# Reshaping a minibinder along the strand edge of an acyl-CoA thioester hydrolase

The surface we are looking at belongs to a bacterial acyl-CoA thioester hydrolase. It consists of an exposed β-strand, a neighbouring helix that presents polar and hydrophobic side chains, and the loops around them. A 94-residue minibinder was designed to cover it.

Target sequence: MSERTRPGRADFRHFLEIPTRWGDNDAYAHVNNVVYYSFFDTVVSRFLLASGAIDLRTSTVIGVVVETGCRYLAPISFPDLVTAGLRVSRVGNTSIRYEIGIFRNSEEEASAEGHFVHVYVDRETQTRPTPLPQALRDAVSPLLVAP

Starting binder sequence: SRFLELLATADSVLRPLGARPLEVRRRGRGPAGLFLLAAMSADPNAEVLFSLASPEIARRLAEAMRRDPRYEVVSVDPENRTVVLRRRRDYRDQ

Here is the predicted structure of the unmutated complex.
Amino acid sequence: MSERTRPGRADFRHFLEIPTRWGDNDAYAHVNNVVYYSFFDTVVSRFLLASGAIDLRTSTVIGVVVETGCRYLAPISFPDLVTAGLRVSRVGNTSIRYEIGIFRNSEEEASAEGHFVHVYVDRETQTRPTPLPQALRDAVSPLLVAP
Amino acid sequence: SRFLELLATADSVLRPLGARPLEVRRRGRGPAGLFLLAAMSADPNAEVLFSLASPEIARRLAEAMRRDPRYEVVSVDPENRTVVLRRRRDYRDQ
């Protein structure tokens, strides 16, 4: 089985600094594995809100997470600074795959890498996949990376 | 969310062993949420795959999680150092 390489900062298109908190640590060991998912959600949600592609009060299309995961490559501990790097690896008719790199302090290689696959559905019915709204396609287009 | 709860429980098993998962993946669709974190909690019965550092750690995780009535071990593959876990349907119904 081949070793996977850790992604570097250059592999990502948008970045958010997230200070760790004392309570994020699990005793003296590491930022709790659960906390990494909050980093992923934070960078994606803040990006989409800032772009105007999603509005918490008015959007009629919402994402359903159909897959998520995290690879834990190296530990992070309070008081490290997290930089969350965001990219999109796939835009389908109804779906988007977001990928996140988690960088510790000034390190060039990611300490974790995460992903979410969203399928977008009508907010009211929440049943069938719907084509991505154009505003959403436009917002994520600059994040798209080649396979 | 039920996914994060499962992850936290598995971590509580792994920490005394000095272990940390190499990878955790969740697959499964549930009711849609309004936003990313809400959507993550939507399928309480989604399968969660853990990739671990050794066959022994995988066996130990599976053994401990079998004892928790909230969860079931869907599979253990020591050769590939993986465990697949899921929330028990019957526990929720009780």

Every structure and binding effect described here was predicted by computer, and none was measured.

In the starting model, the binder's first helix lay against target N33, V34 and Y37. Its first strand ran beside the target strand, pairing with the backbone of T68, C70 and Y72. The long binder loop that followed reached toward target I54, L56, V64 and V65. All substitutions were made in the binder, and each mutant was built on and compared with the template, meaning the best design up to that point.

## R26L/P78V

R26L/P78V was predicted to be neutral, and the template was kept. In the binder's strand, L26 made the same backbone hydrogen bond to target T68 as the arginine had and packed against it too. Position 78, in a loop, had no lasting contact as either residue, while binder A32 lost touch with target I62. Strand pairing uses the main chain, which may explain why the arginine could be replaced.

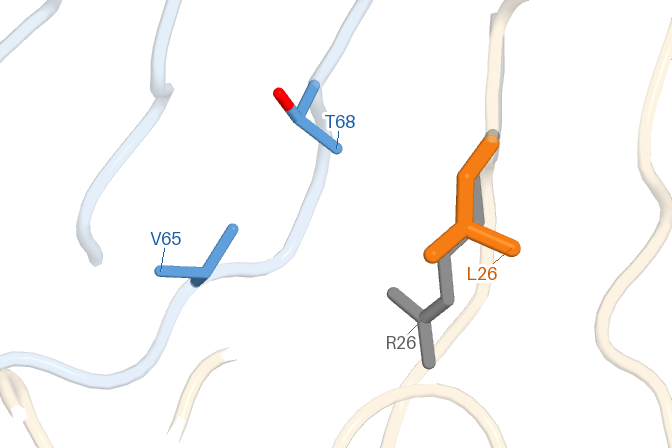
R26L beside target V65 and T68, with the old side chain in gray, the new one in orange and target residues in blue. Throughout, dashed lines are the polar contacts of just the one model drawn; the text goes by what most predictions agree on, which may be fewer bonds.

## L34F

L34F scored level with the template and was set aside. Binder L34, in the long loop, had no stable partner, whereas the phenylalanine settled against target I54, L56, S59, I62 and R123. Binder F35 also reached target D41, and binder M40 left target Y37. So a new patch of largely hydrophobic packing brought no predicted benefit, and the contacts alone do not tell us why.

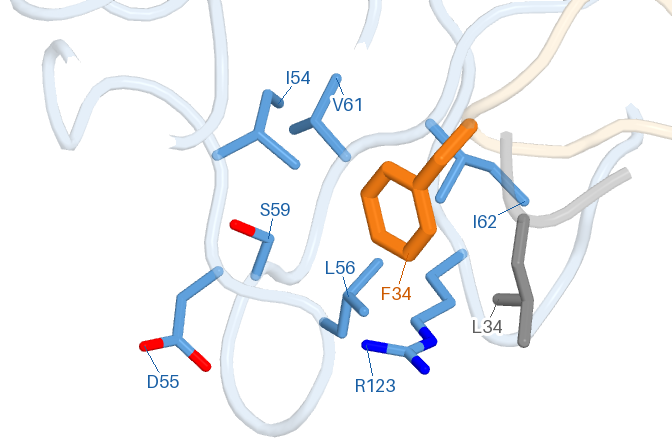
L34F near target I54, L56, S59, I62 and R123, with the old binder laid onto the new pose.

## P21L

P21L gave a predicted gain and became the template. This residue sits just before the binder's strand, and both proline and leucine rested on target Y72. Nearby, binder V24 traded a backbone hydrogen bond to target Y37 for packing against it, and binder R20 gave up its hydrogen bond to target N33 and its contact with Y72. That exchange does not obviously add up to a gain. Perhaps leucine fitted the aromatic ring better, or freed the backbone from proline's constraint.

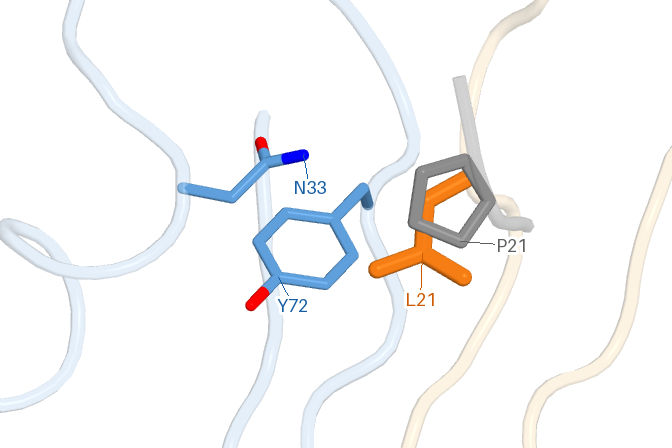
P21L beside target N33 and Y72.

## S1G

With S1G, the prediction was essentially unchanged, so the P21L template stayed. Neither serine nor glycine at the binder's N-terminus held a contact with the target, and the substitution probably had little to act on.

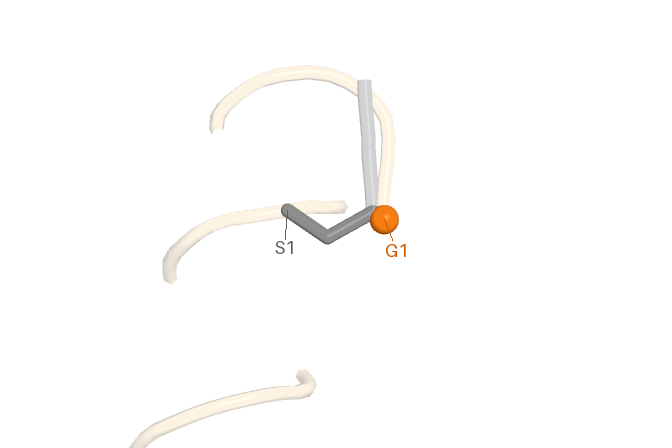
S1G, with no target residue close enough to be drawn.

## D11Y

D11Y produced a large predicted loss and was discarded. Binder D11, on the first helix, had packed against target N33 and hydrogen-bonded to it, although it also lay near the like charge of target D26. Tyrosine removed that charge, yet the mutant could not be placed reliably on the target. A plausible reading is that the ring was too bulky for this polar corner.

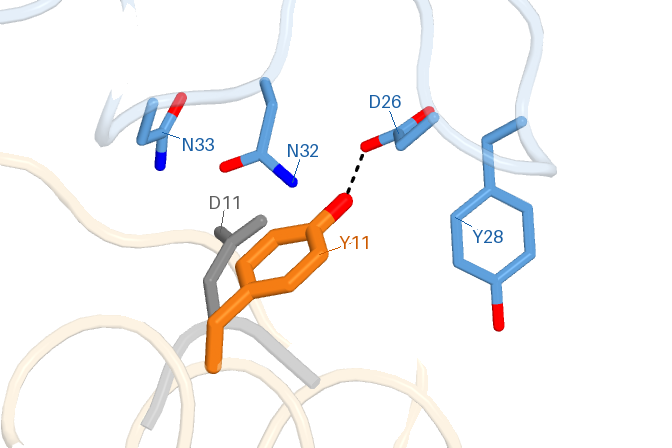
D11Y near target D26, Y28, N32 and N33.

## L36I/L37F

L36I/L37F scored below the template and was dropped. In the long loop, binder L36 had packed against target D41 and F116, with a backbone hydrogen bond to D41; isoleucine lay against S45 and L56 instead. Binder L37 had touched target Y37 and D41, but phenylalanine found no regular partner. Binder R29 also lost target V64, and binder F35 lost target S45. The loop apparently rearranged unfavorably, though we cannot assign that to either substitution.

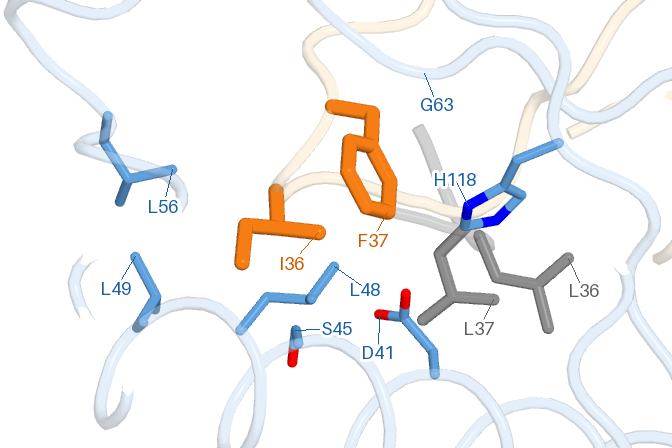
L36I/L37F near target D41, S45, L56 and H118, with the old binder laid onto the new pose.

## L22R/L34Y

L22R/L34Y was neutral in the prediction and was not adopted. At the start of the binder's strand, arginine preserved the backbone hydrogen bond that leucine had made with target Y72. Binder L34, which in this template leaned on target L56 and I62, became a tyrosine that only grazed I62 and G63. Once again, packing at position 34 changed without moving the outcome.

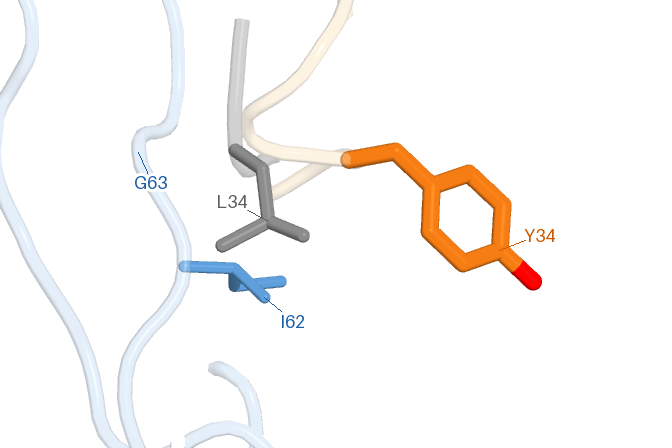
L34Y near target I62 and G63, with the old binder laid onto the new pose.

## E23D/R25V

For E23D/R25V the predicted loss was large, and the template stood. Both positions lie in the binder's strand, where E23 had packed against target R71 and R25 had brushed target T68 and G69. No dependable pose emerged for the mutant. Aspartate keeps the negative charge but is shorter and less suited to strands, which may have mattered. The valine could equally have contributed.

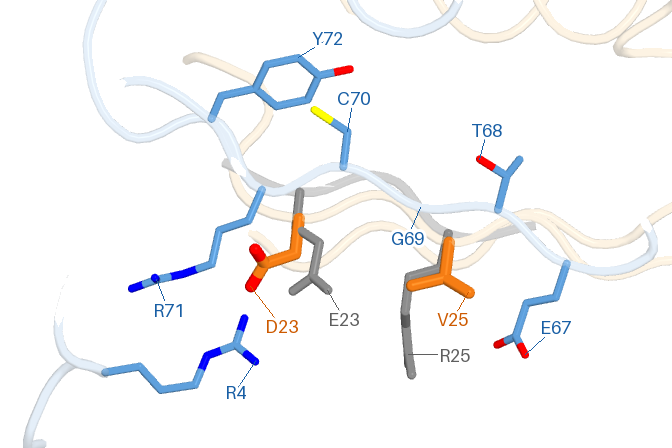
E23D/R25V along target residues E67 to Y72.

## L21Q/P55E

L21Q/P55E scored far below the template and was not kept. Binder L21 had rested on target Y72, while P55, in the binder's second helix, had no persistent contact. The mutant's position on the target was uncertain. A polar amide may be a poorer partner for that ring than leucine or proline, but an effect of P55E on the binder's fold cannot be excluded.

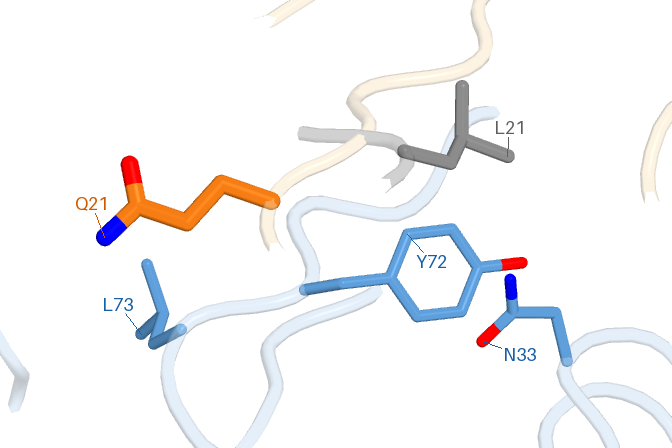
L21Q near target N33, Y72 and L73, with the mutant laid onto the template's pose.

## E23W/R25Q

E23W/R25Q was predicted to be strongly deleterious, leaving the template in place. It replaced the binder glutamate lying against target R71 and the arginine skimming target T68 and G69, and no convincing complex was found. Tryptophan is bulky and offers the target's arginine no opposite charge. Still, both mutants at these positions also removed binder R25, so its light contact does not prove it dispensable.

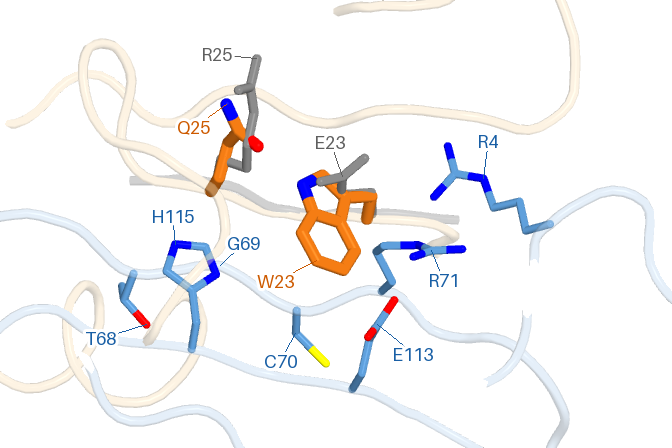
E23W/R25Q near target T68, G69, C70 and R71, with the mutant laid onto the template's pose.

## D11S/L36K

D11S/L36K was predicted to be beneficial and took over as the template. On the binder's helix, serine kept the packing and hydrogen bond with target N33 while removing the negative charge near target D26. In the loop, lysine gave up the leucine's contacts with target D41 and F116 and formed no steady replacements.

The pose shifted as well. Binder L7 gained target N33 and binder L37 gained target V66, while binder R29 left target V64, and binder G28 and G30 lost their backbone bonds to target V66 and V65. Relieving charge repulsion with a small residue is an attractive explanation, and it fits the result with tyrosine, but serine was never tested alone.

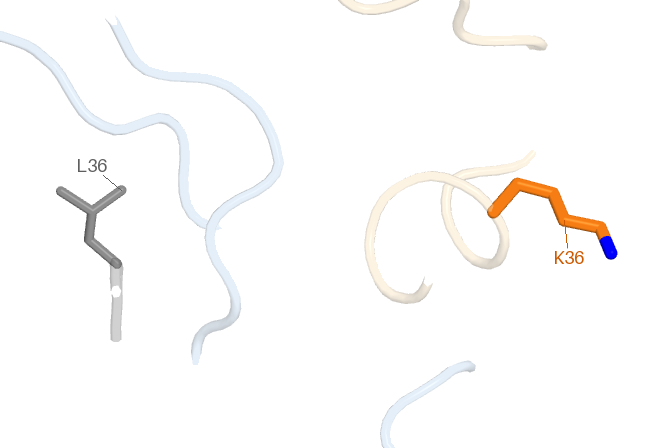
L36K, with the old binder laid onto the new pose and no target residue close enough to be drawn.

## L7A/F35V

A large predicted loss followed L7A/F35V, which was not carried forward. Binder L7, on the helix, had nestled against target N33, V34 and Y37, whereas F35, in the loop, only glanced off target T127 and P129. With both side chains shortened, the binder had no reliable placement. The more extensive packing of L7 makes it the likelier cause, though the pair was not separated.

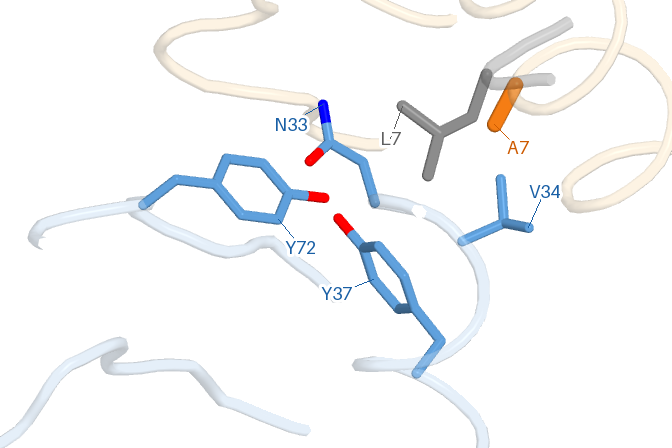
L7A near target N33, V34, Y37 and Y72.

## L4W/L22D

L4W/L22D also scored far below the template and was discarded. Binder L4 had packed against target V34 and Y37, and binder L22 had paired with the backbone of target Y72. The mutant yielded no trustworthy pose. Tryptophan may have crowded the meeting of the helices, or aspartate, a poor strand former, may have disturbed a pairing that arginine had tolerated.

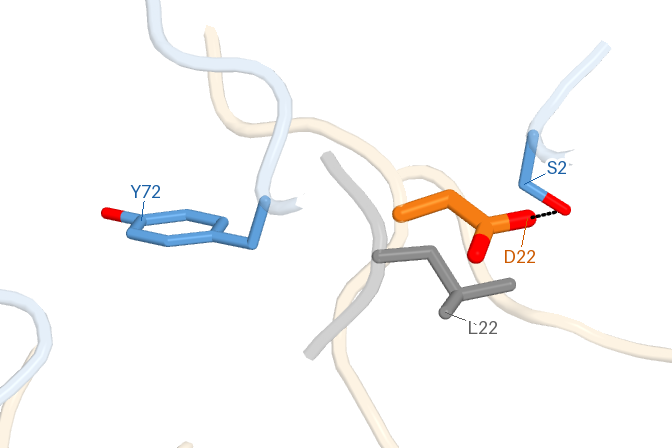
L22D near target S2 and Y72.

## R26H/L37A

R26H/L37A scored above the template and replaced it. In the binder's strand, histidine retained the backbone bond to target T68 but lost the arginine's hydrogen bond to the backbone of target V66. In the loop, binder L37 had packed on V66, while alanine scarcely reached target V64. Meanwhile, binder F35 gained a contact with target V119. The smaller residue at 37 may have made room for that ring, although neither substitution can be credited individually.

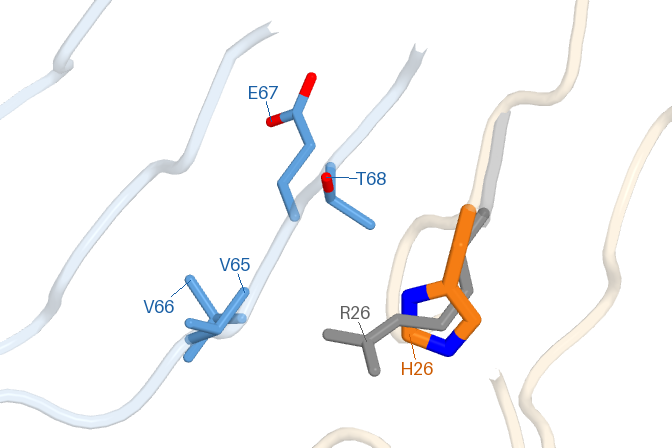
R26H beside target V65, V66, E67 and T68.

## L34T/K36M

L34T/K36M brought neither a predicted gain nor a loss, and the template was retained. Binder position 34 had no stable contact before or after. At binder position 36, a lysine that just touched target Q126 became a methionine resting on target T127. This added packing in the long loop had no evident payoff.

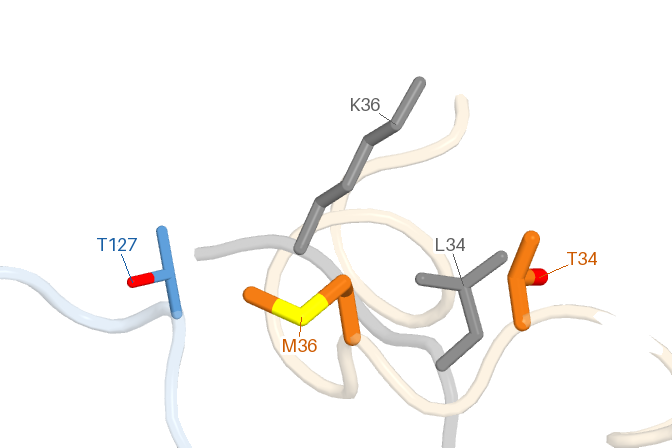
L34T/K36M near target T127, with the old binder laid onto the new pose.

## The resulting design

The best design carried D11S/P21L/R26H/L36K/L37A. It scored far above the starting binder, and its interface was predicted with confidence.

Final binder sequence: SRFLELLATASSVLRPLGARLLEVRHRGRGPAGLFKAAAMSADPNAEVLFSLASPEIARRLAEAMRRDPRYEVVSVDPENRTVVLRRRRDYRDQ

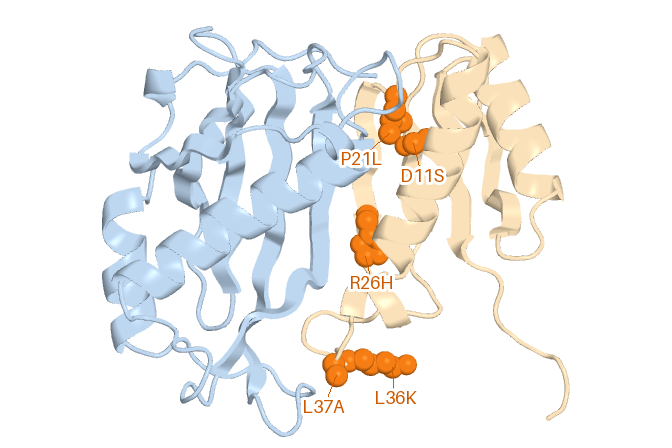
The final complex, with the target in pale blue, the binder in pale orange and side chains that differ from the start as orange spheres.

## What this target wants from a binder

The predictions favored a binder that extends the target's sheet. In the final model, binder L22, V24, H26 and G28 paired with the backbone of target Y72, C70, T68 and V66. Side chains could vary at 22, where leucine and arginine both served, and at 26, which also accepted histidine. Alongside, binder E23 lay against target R71, and binder R27 formed a salt bridge with target E67.

They also favored hydrophobic cover for the target's aromatic rings. Binder F3, L4, L7 and V24 gathered around target Y37, and binder L21, the only substitution to give a predicted gain by itself, lay against target Y72 and N33. At binder position 11, the preference appeared to be a small, uncharged hydrogen-bonding partner for N33, with binder R15 supplying the opposite charge to target D26.

In the long loop, binder F35 ended up against target V64, V66, V119 and V121, and binder M40 against V65 and T68. A small residue at 37 was compatible with this arrangement, while extra packing at 34 or 36 earned nothing.

The clearest thing to avoid was tyrosine at binder position 11. On the weaker evidence of paired substitutions, the predictions also argued against enlarging L4, shrinking L7 or F35, making L21 polar, placing aspartate in the pairing strand, replacing E23 and R25 together, or combining isoleucine at 36 with phenylalanine at 37.